# Designing a minibinder against the ATP synthase epsilon chain

The target is the ATP synthase epsilon chain from Rhodobacterales.

Target sequence: MADMMQFDLVSPERKLASGQVRAVQIPGADGDLTAMPEHAATITTLRPGVLTSEGPEGETRFVVTGGFAEITPQGTSVLAERAFPADAEGRAALDVILQEMRSKAANNSGPDKDALDKAADDLERAIASIS

Starting binder: SMGIYRKLKKALEETDDLEKYLRKIIREFLKAHKEVMDQPLTKEQAKRAKEIARKFLKAVKKSQKKLNKEILKEFLEAFKELAELLEEVQ

Modelled complex:
Amino acid sequence: MADMMQFDLVSPERKLASGQVRAVQIPGADGDLTAMPEHAATITTLRPGVLTSEGPEGETRFVVTGGFAEITPQGTSVLAERAFPADAEGRAALDVILQEMRSKAANNSGPDKDALDKAADDLERAIASIS
Amino acid sequence: SMGIYRKLKKALEETDDLEKYLRKIIREFLKAHKEVMDQPLTKEQAKRAKEIARKFLKAVKKSQKKLNKEILKEFLEAFKELAELLEEVQ
């Protein structure tokens, strides 16, 4: 009986997590999902949102802006576009990113603007959850 | 490795299932990226690894809107650069 799986979360700038966890809640582009040991293999892209891991020392929360995850029965690997711990320093950096996304959306039109606006709305909700 | 790159390049030329190919190259990229990041890297190598990951992530964003062989070639080019870096650090 497997209680734990490997979880890795990285972005180009840093490694945010590497270790054994019981579960990971992932903000998938096609819907939220929970990865657990023995989960069927899948790959999903990420929307901006909260990524939560449950490990031996409790729950840890991160905010991601995008990227992708590979889920296998043995573990979950996430390469995030940008990722931060859900804390005060993370919030400050994410507010700057949100401003950049809103500005980029304002300079676009049609489906591209709609996608950017949706992503910014998702990020804004994730940032609000940090309080 | 460059061996896996050559197999992926040939597979792209022959594939008619673009989503299956995409899943394969994402899996191979994640594996190779972990192998690189497990090595001691110079400042320049670490910078290259960051740039390669950003190129791959940019291709992921494009694939969310549409998927075609031109976009898959962007994944493959990022993987080639990663495979070259991996051979350099091993």

All structures and outcomes here are computed predictions, and none has been confirmed by experiment.

## Helix 3 and the target's Phe68 and Pro12

The first variant is Val60Met, in binder helix 3, where valine rests on the target's Phe68. Relative to the starting design, predicted binding improves. Methionine keeps that contact, and binder Lys34 now meets the target's Asp8. The longer, flexible side chain may fit the aromatic ring better. This variant becomes the baseline, the best design so far.

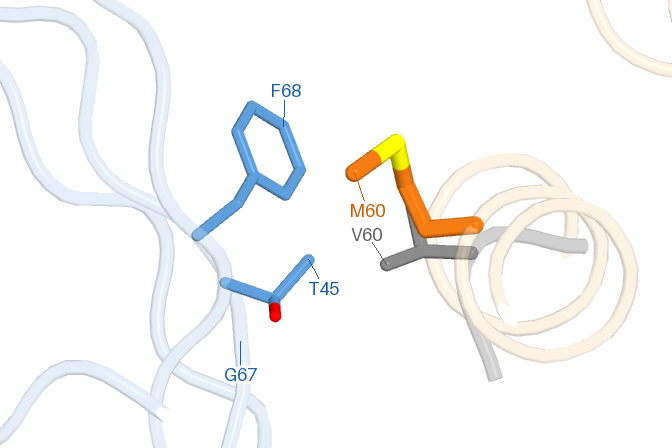
Val60Met near target Thr45, Gly67 and Phe68, with the old side chain gray, the new one orange and target residues blue. Throughout, dashed lines are the polar contacts of just the one model drawn; a bond that most other predictions lack is treated as absent in the text.

Arg54Met+Gln64Phe changes two polar residues in helix 3. Arg54 lies against the target's Pro12 and forms a salt bridge with its Glu13, while Gln64 hydrogen-bonds to its Thr45. Against the baseline, this pair likely loses heavily on binding. Both replacements still pack, but the salt bridge and hydrogen bond disappear, and either loss could be responsible.

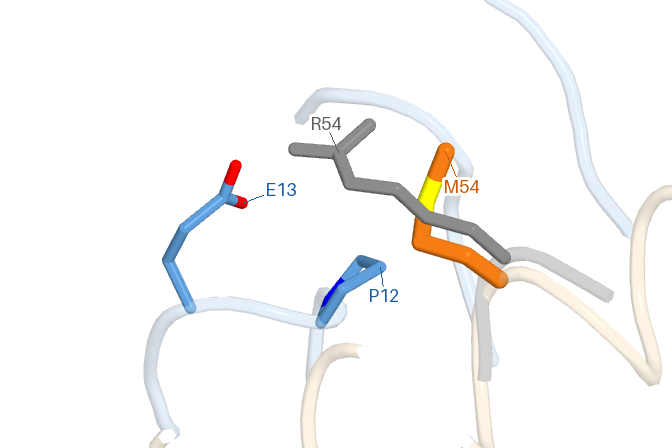
Arg54Met beside target Pro12 and Glu13.

## Helix 2 and the target's Ile43 and Glu70

Ile26Lys alters a helix 2 residue that contacts the target's Ile43 and Phe68. It is probably a neutral change. Lysine keeps both contacts, presumably through the hydrocarbon stretch of its side chain, while small gains and losses elsewhere appear to cancel. The baseline stays.

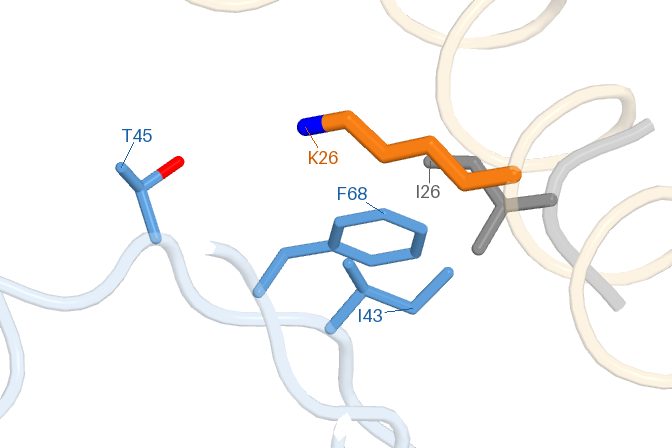
Ile26Lys near target Ile43, Thr45 and Phe68.

Arg27Ile replaces the neighboring arginine, which in this baseline packs against the target's Glu70. The prediction classes it as affinity-neutral, and it is not kept. Isoleucine touches Glu70 too, suggesting that a positive charge is dispensable here.

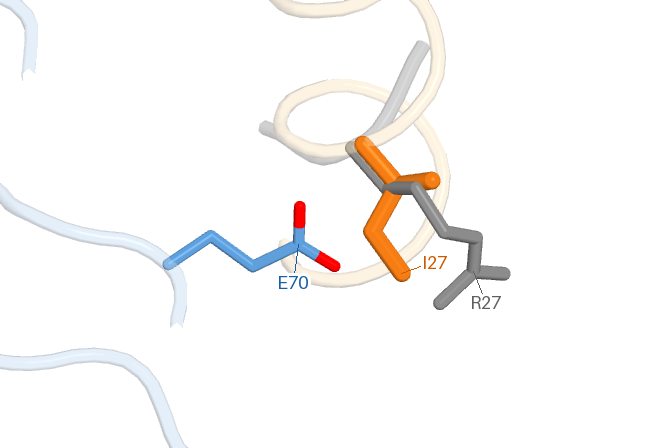
Arg27Ile beside target Glu70.

## The two helices across the target's strands and loops

Ala53Arg+Lys61Ile changes helix 3, where Ala53 sits against the target's Pro12 and Lys61 pairs with its Glu81. Predicted binding falls sharply, and no reliable bound structure emerges. Arginine may crowd the proline's loop, and isoleucine cannot form a salt bridge, but the two effects cannot be separated.

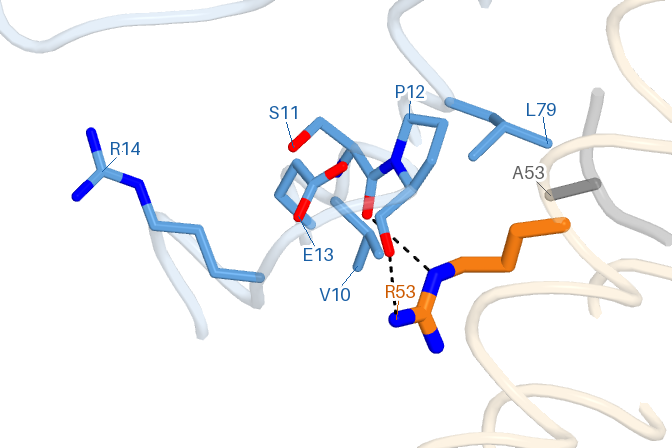
Ala53Arg near target Val10, Pro12, Glu13 and Leu79.

Ile26Lys+Leu30Ile+His33Tyr changes three helix 2 residues. On the target, Ile26 touches Ile43 and Phe68, Leu30 touches Phe68, and His33 touches Val10. The trio likely beats the baseline on binding and is carried forward. Lys26 and Tyr33 keep their predecessors' contacts, while Ile30 adds the target's Glu70, Ser77, Val78 and Leu79. Binder Lys34 also gains a hydrogen bond to target Ser77. Since Ile26Lys alone looked neutral, the gain plausibly comes from position 30, position 33 or the combination.

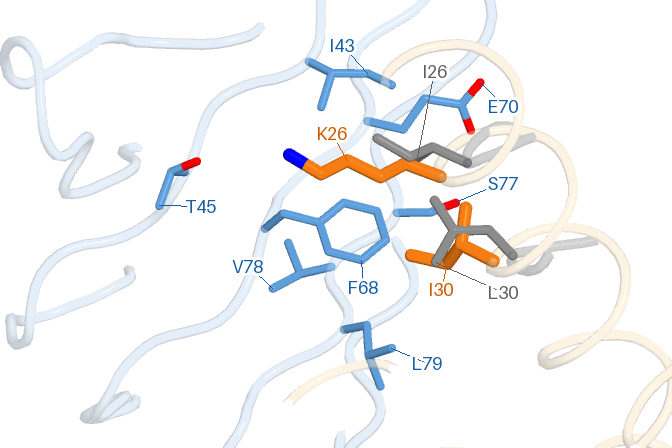
Leu30Ile and Ile26Lys near target Ile43, Phe68, Ser77 and Leu79.

Met37Leu+Ala53Leu involves both helices: Met37 only grazes the target's Lys15, and Ala53 contacts its Pro12. This is probably a much worse binder. The binder shifts, bringing Leu37 onto the target's Val10 and Pro12 and leaving Leu53 in faint contact around its Phe68 and Leu79. Leucine may be too large at position 53, though Leu37 could also drive the movement.

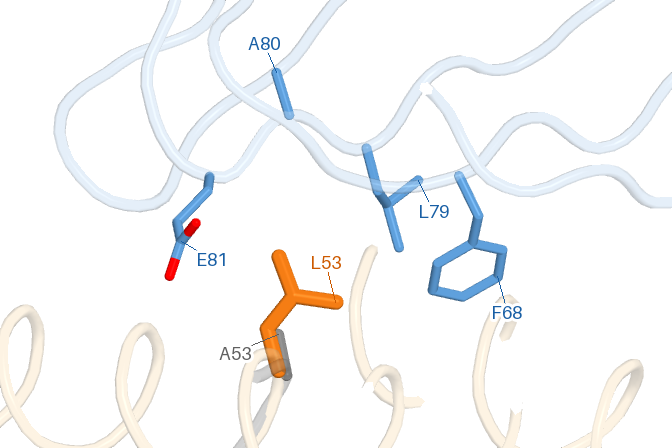
Ala53Leu near target Phe68, Leu79, Ala80 and Glu81, with the old binder laid onto the new pose.

Arg23Glu+Arg27Glu+Lys61Ile replaces three positive residues. Arg23 brushes the target's Ile43, Arg27 now packs on Ile43 and forms a salt bridge with Glu70, and Lys61 pairs with Glu81. The variant is predicted to be strongly affinity-reducing, with no dependable pose. Glu27 would face a like charge, which may cost more than merely removing the arginine. Lys61Ile also recurs, again without being isolated.

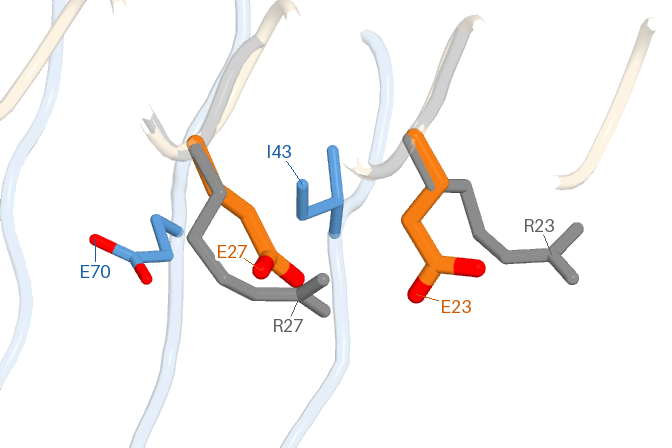
Arg27Glu and Arg23Glu near target Ile43 and Glu70, with the variant laid onto the earlier design's pose.

Asp38Tyr+Arg54Ile+Leu57Met alters Asp38 in helix 2, which pairs with the target's Lys15, and two helix 3 residues. Arg54 pairs with the target's Glu13, and Leu57 contacts its Pro12 and Leu79. The modelled effect is a large drop in binding. Tyr38 finds hydrogen bonds to the target's Asp8 and Ser18, but Ile54 makes no stable contact and Met57 trades Pro12 for Gly67. The new bonds apparently cannot repay two lost salt bridges and the reduced packing on Pro12.

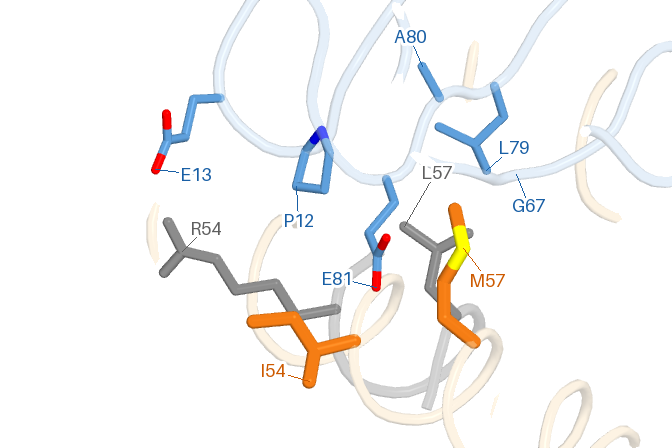
Leu57Met and Arg54Ile near target Pro12, Glu13, Gly67 and Leu79.

Next is Lys34Asn+Ala53Met+Gln64His. Lys34, in helix 2, bonds with the target's Asp8 and Ser77, Ala53 touches its Pro12, and Gln64 now only skims its Thr45. This variant likely trails the baseline badly on binding. Asn34 and His64 hardly reach the target. Met53 contacts the target's Ser11, Pro12 and Leu79, while binder Leu57 loses Pro12. Crowding at position 53 is again a possible cause, alongside the lost polar bonds.

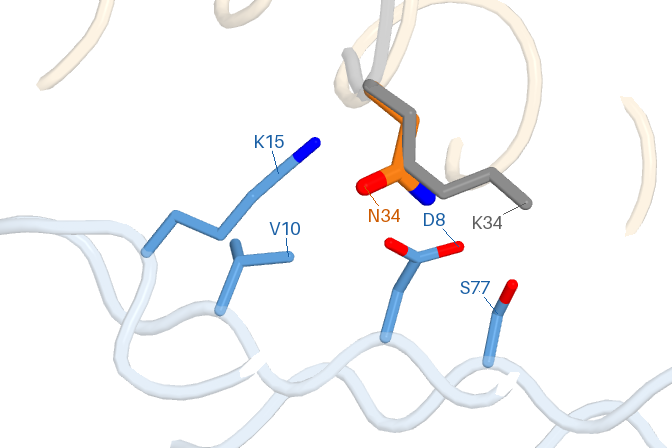
Lys34Asn near target Asp8, Val10, Lys15 and Ser77.

Tyr33Gln+Gln64Met changes the tyrosine on the target's Val10 and the glutamine near its Thr45. The result is probably a far weaker binder. Both new residues make only marginal contact, and binder Arg27 and Lys34 lose some packing. A polar glutamine likely covers Val10 less well than an aromatic ring, though Met64 may contribute.

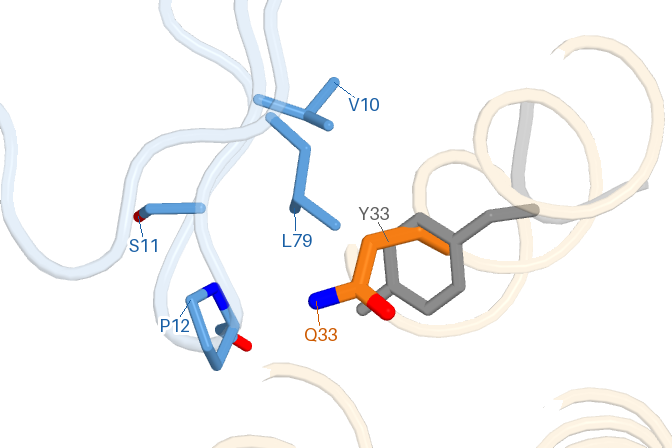
Tyr33Gln near target Val10, Ser11, Pro12 and Leu79.

Ala53Gly+Phe75Met changes the alanine on the target's Pro12 and a helix 4 residue with no consistent target contact. It is predicted to be affinity-enhancing and becomes the baseline. Gly53 scarcely touches Pro12, and Met75 stays out of the interface, but binder Met37 reaches target Arg14 and Leu57 regains target Phe68. Removing a methyl group may let the helices settle, or Met75 may act indirectly; the contacts do not decide.

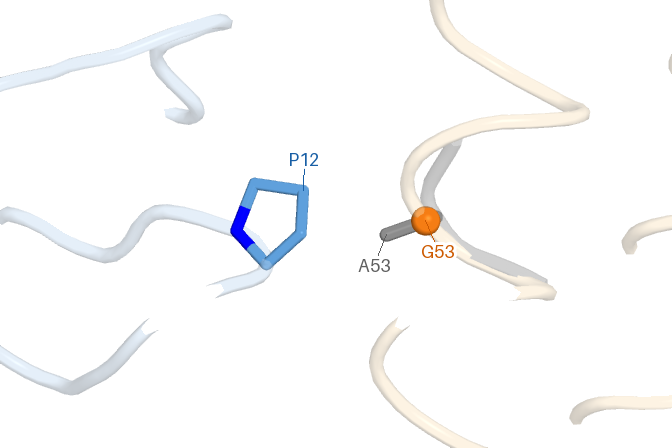
Ala53Gly beside target Pro12.

Arg23Lys+Lys34Val+Gly53Ala changes two residues lightly touching the target's Ile43 and Pro12, plus the lysine bonded to its Asp8 and Ser77. Predicted binding is essentially unchanged, and the baseline stays. Lys23 remains peripheral, Val34 packs on Asp8 without polar bonds, and Ala53 restores contact with Pro12. Unless these effects offset each other, neither the lysine's bonds nor the glycine is essential.

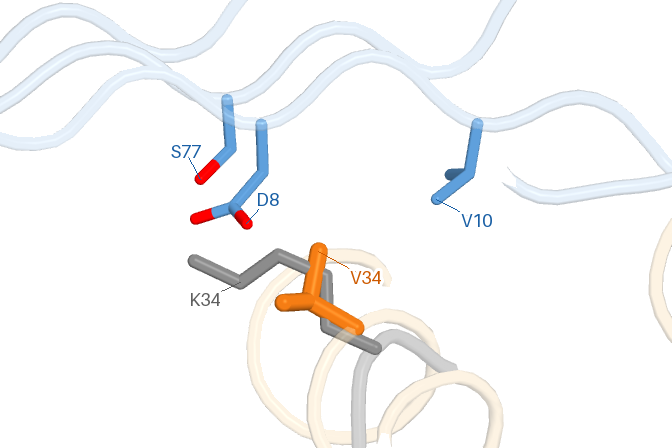
Lys34Val near target Asp8, Val10 and Ser77.

## The patch around the target's Leu79

Ile30Thr replaces the helix 2 residue spanning the target's Phe68, Ser77, Val78 and Leu79. Against the baseline, it likely loses by a wide margin on binding. Threonine retains only Phe68. Both side chains branch at the beta carbon, so branching alone seems insufficient: this largely nonpolar patch appears to need isoleucine's reach and hydrophobicity.

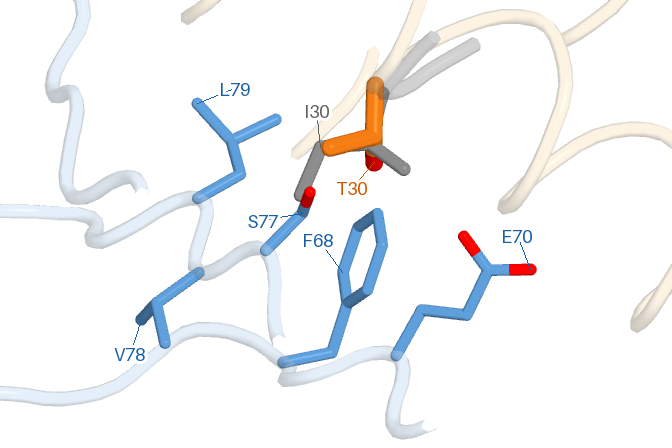
Ile30Thr near target Phe68, Ser77, Val78 and Leu79.

Arg54Trp+Phe56Tyr+Leu57Gln changes a cluster in helix 3. Arg54 pairs with the target's Glu13, Phe56 rests on its Phe68, and Leu57 touches its Pro12, Phe68, Leu79 and Glu81. This is probably a much poorer binder, and no convincing complex is predicted. Losing a salt bridge while adding polar groups to a hydrophobic contact could explain it.

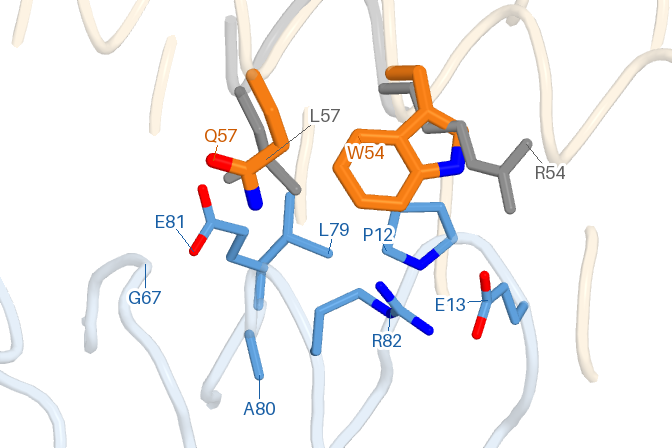
Leu57Gln and Arg54Trp near target Pro12, Glu13, Leu79 and Glu81.

Lys34Tyr+Leu57Ala replaces the lysine at the target's Asp8 and Ser77 along with the same central leucine. The prediction classes it as strongly affinity-reducing, again without a reliable pose. Alanine would leave a gap over the target's Leu79, and tyrosine may be too bulky where valine was tolerated.

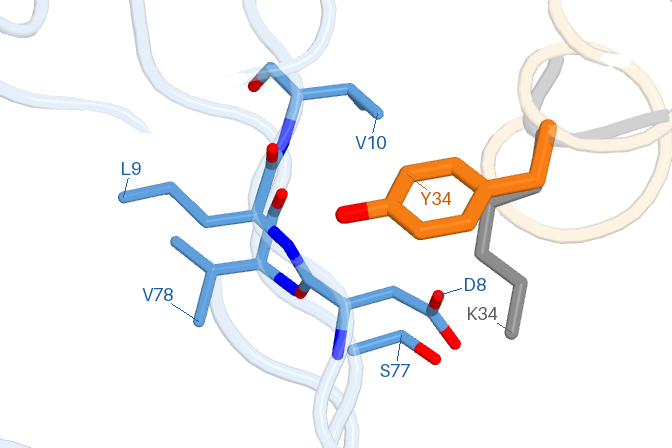
Lys34Tyr near target Asp8, Val10 and Ser77, with the variant laid onto the earlier design's pose.

Tyr33Leu changes the helix 2 ring that now covers the target's Val10 and Leu79. It reduces predicted binding. Leucine keeps Leu79 but leaves Val10 to binder Met37, and binder Leu57 loses target Phe68. Hydrophobicity alone seems insufficient to replace the broad ring.

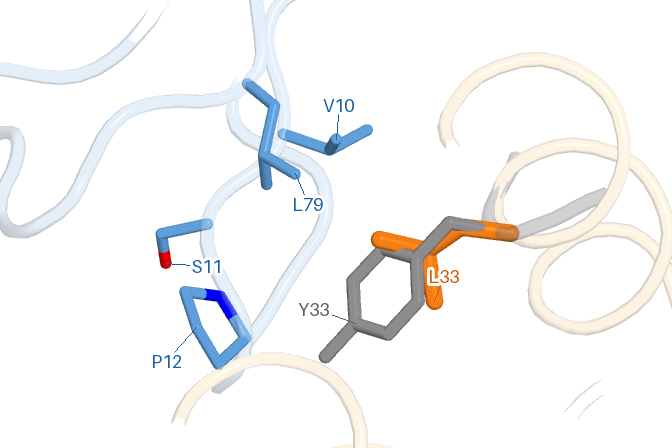
Tyr33Leu near target Val10, Ser11, Pro12 and Leu79.

## What the target wants from a binder

The best design carries Ile26Lys+Leu30Ile+His33Tyr+Ala53Gly+Val60Met+Phe75Met. It is predicted to bind far better than the start, with a confidently modelled interface.

Final binder: SMGIYRKLKKALEETDDLEKYLRKIKREFIKAYKEVMDQPLTKEQAKRAKEIGRKFLKAMKKSQKKLNKEILKEMLEAFKELAELLEEVQ

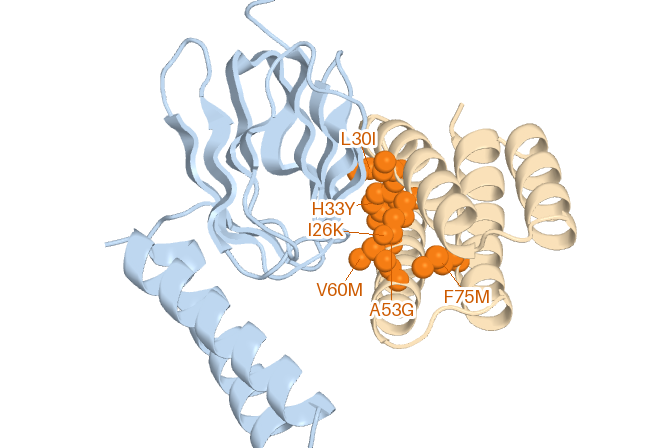
The final complex, with the target pale blue, the binder pale orange and side chains that differ from the start as orange spheres.

The predictions favor a hydrophobic center laid by helices 2 and 3 over the target's Val10, Pro12, Phe68 and Leu79. Single mutations support isoleucine over threonine at binder position 30, tyrosine over leucine at 33 and methionine over valine at 60. Phe29, Phe56 and Leu57 complete that surface, and every variant replacing Leu57 fares badly, though always with other mutations.

Around this center, the predictions favor keeping complementary charges: binder Arg54 with target Glu13, Lys61 with Glu81, and Asp38 with Lys15. That evidence also comes from combined mutations, as does the case for Gln64 and for a small glycine or alanine at position 53. Binder positions 26 and 27 look more tolerant, as does 34 toward valine.

The changes to avoid, on these predictions, are bulk against the target's Pro12, smaller or more polar side chains in the hydrophobic center, and acidic residues facing its Glu70.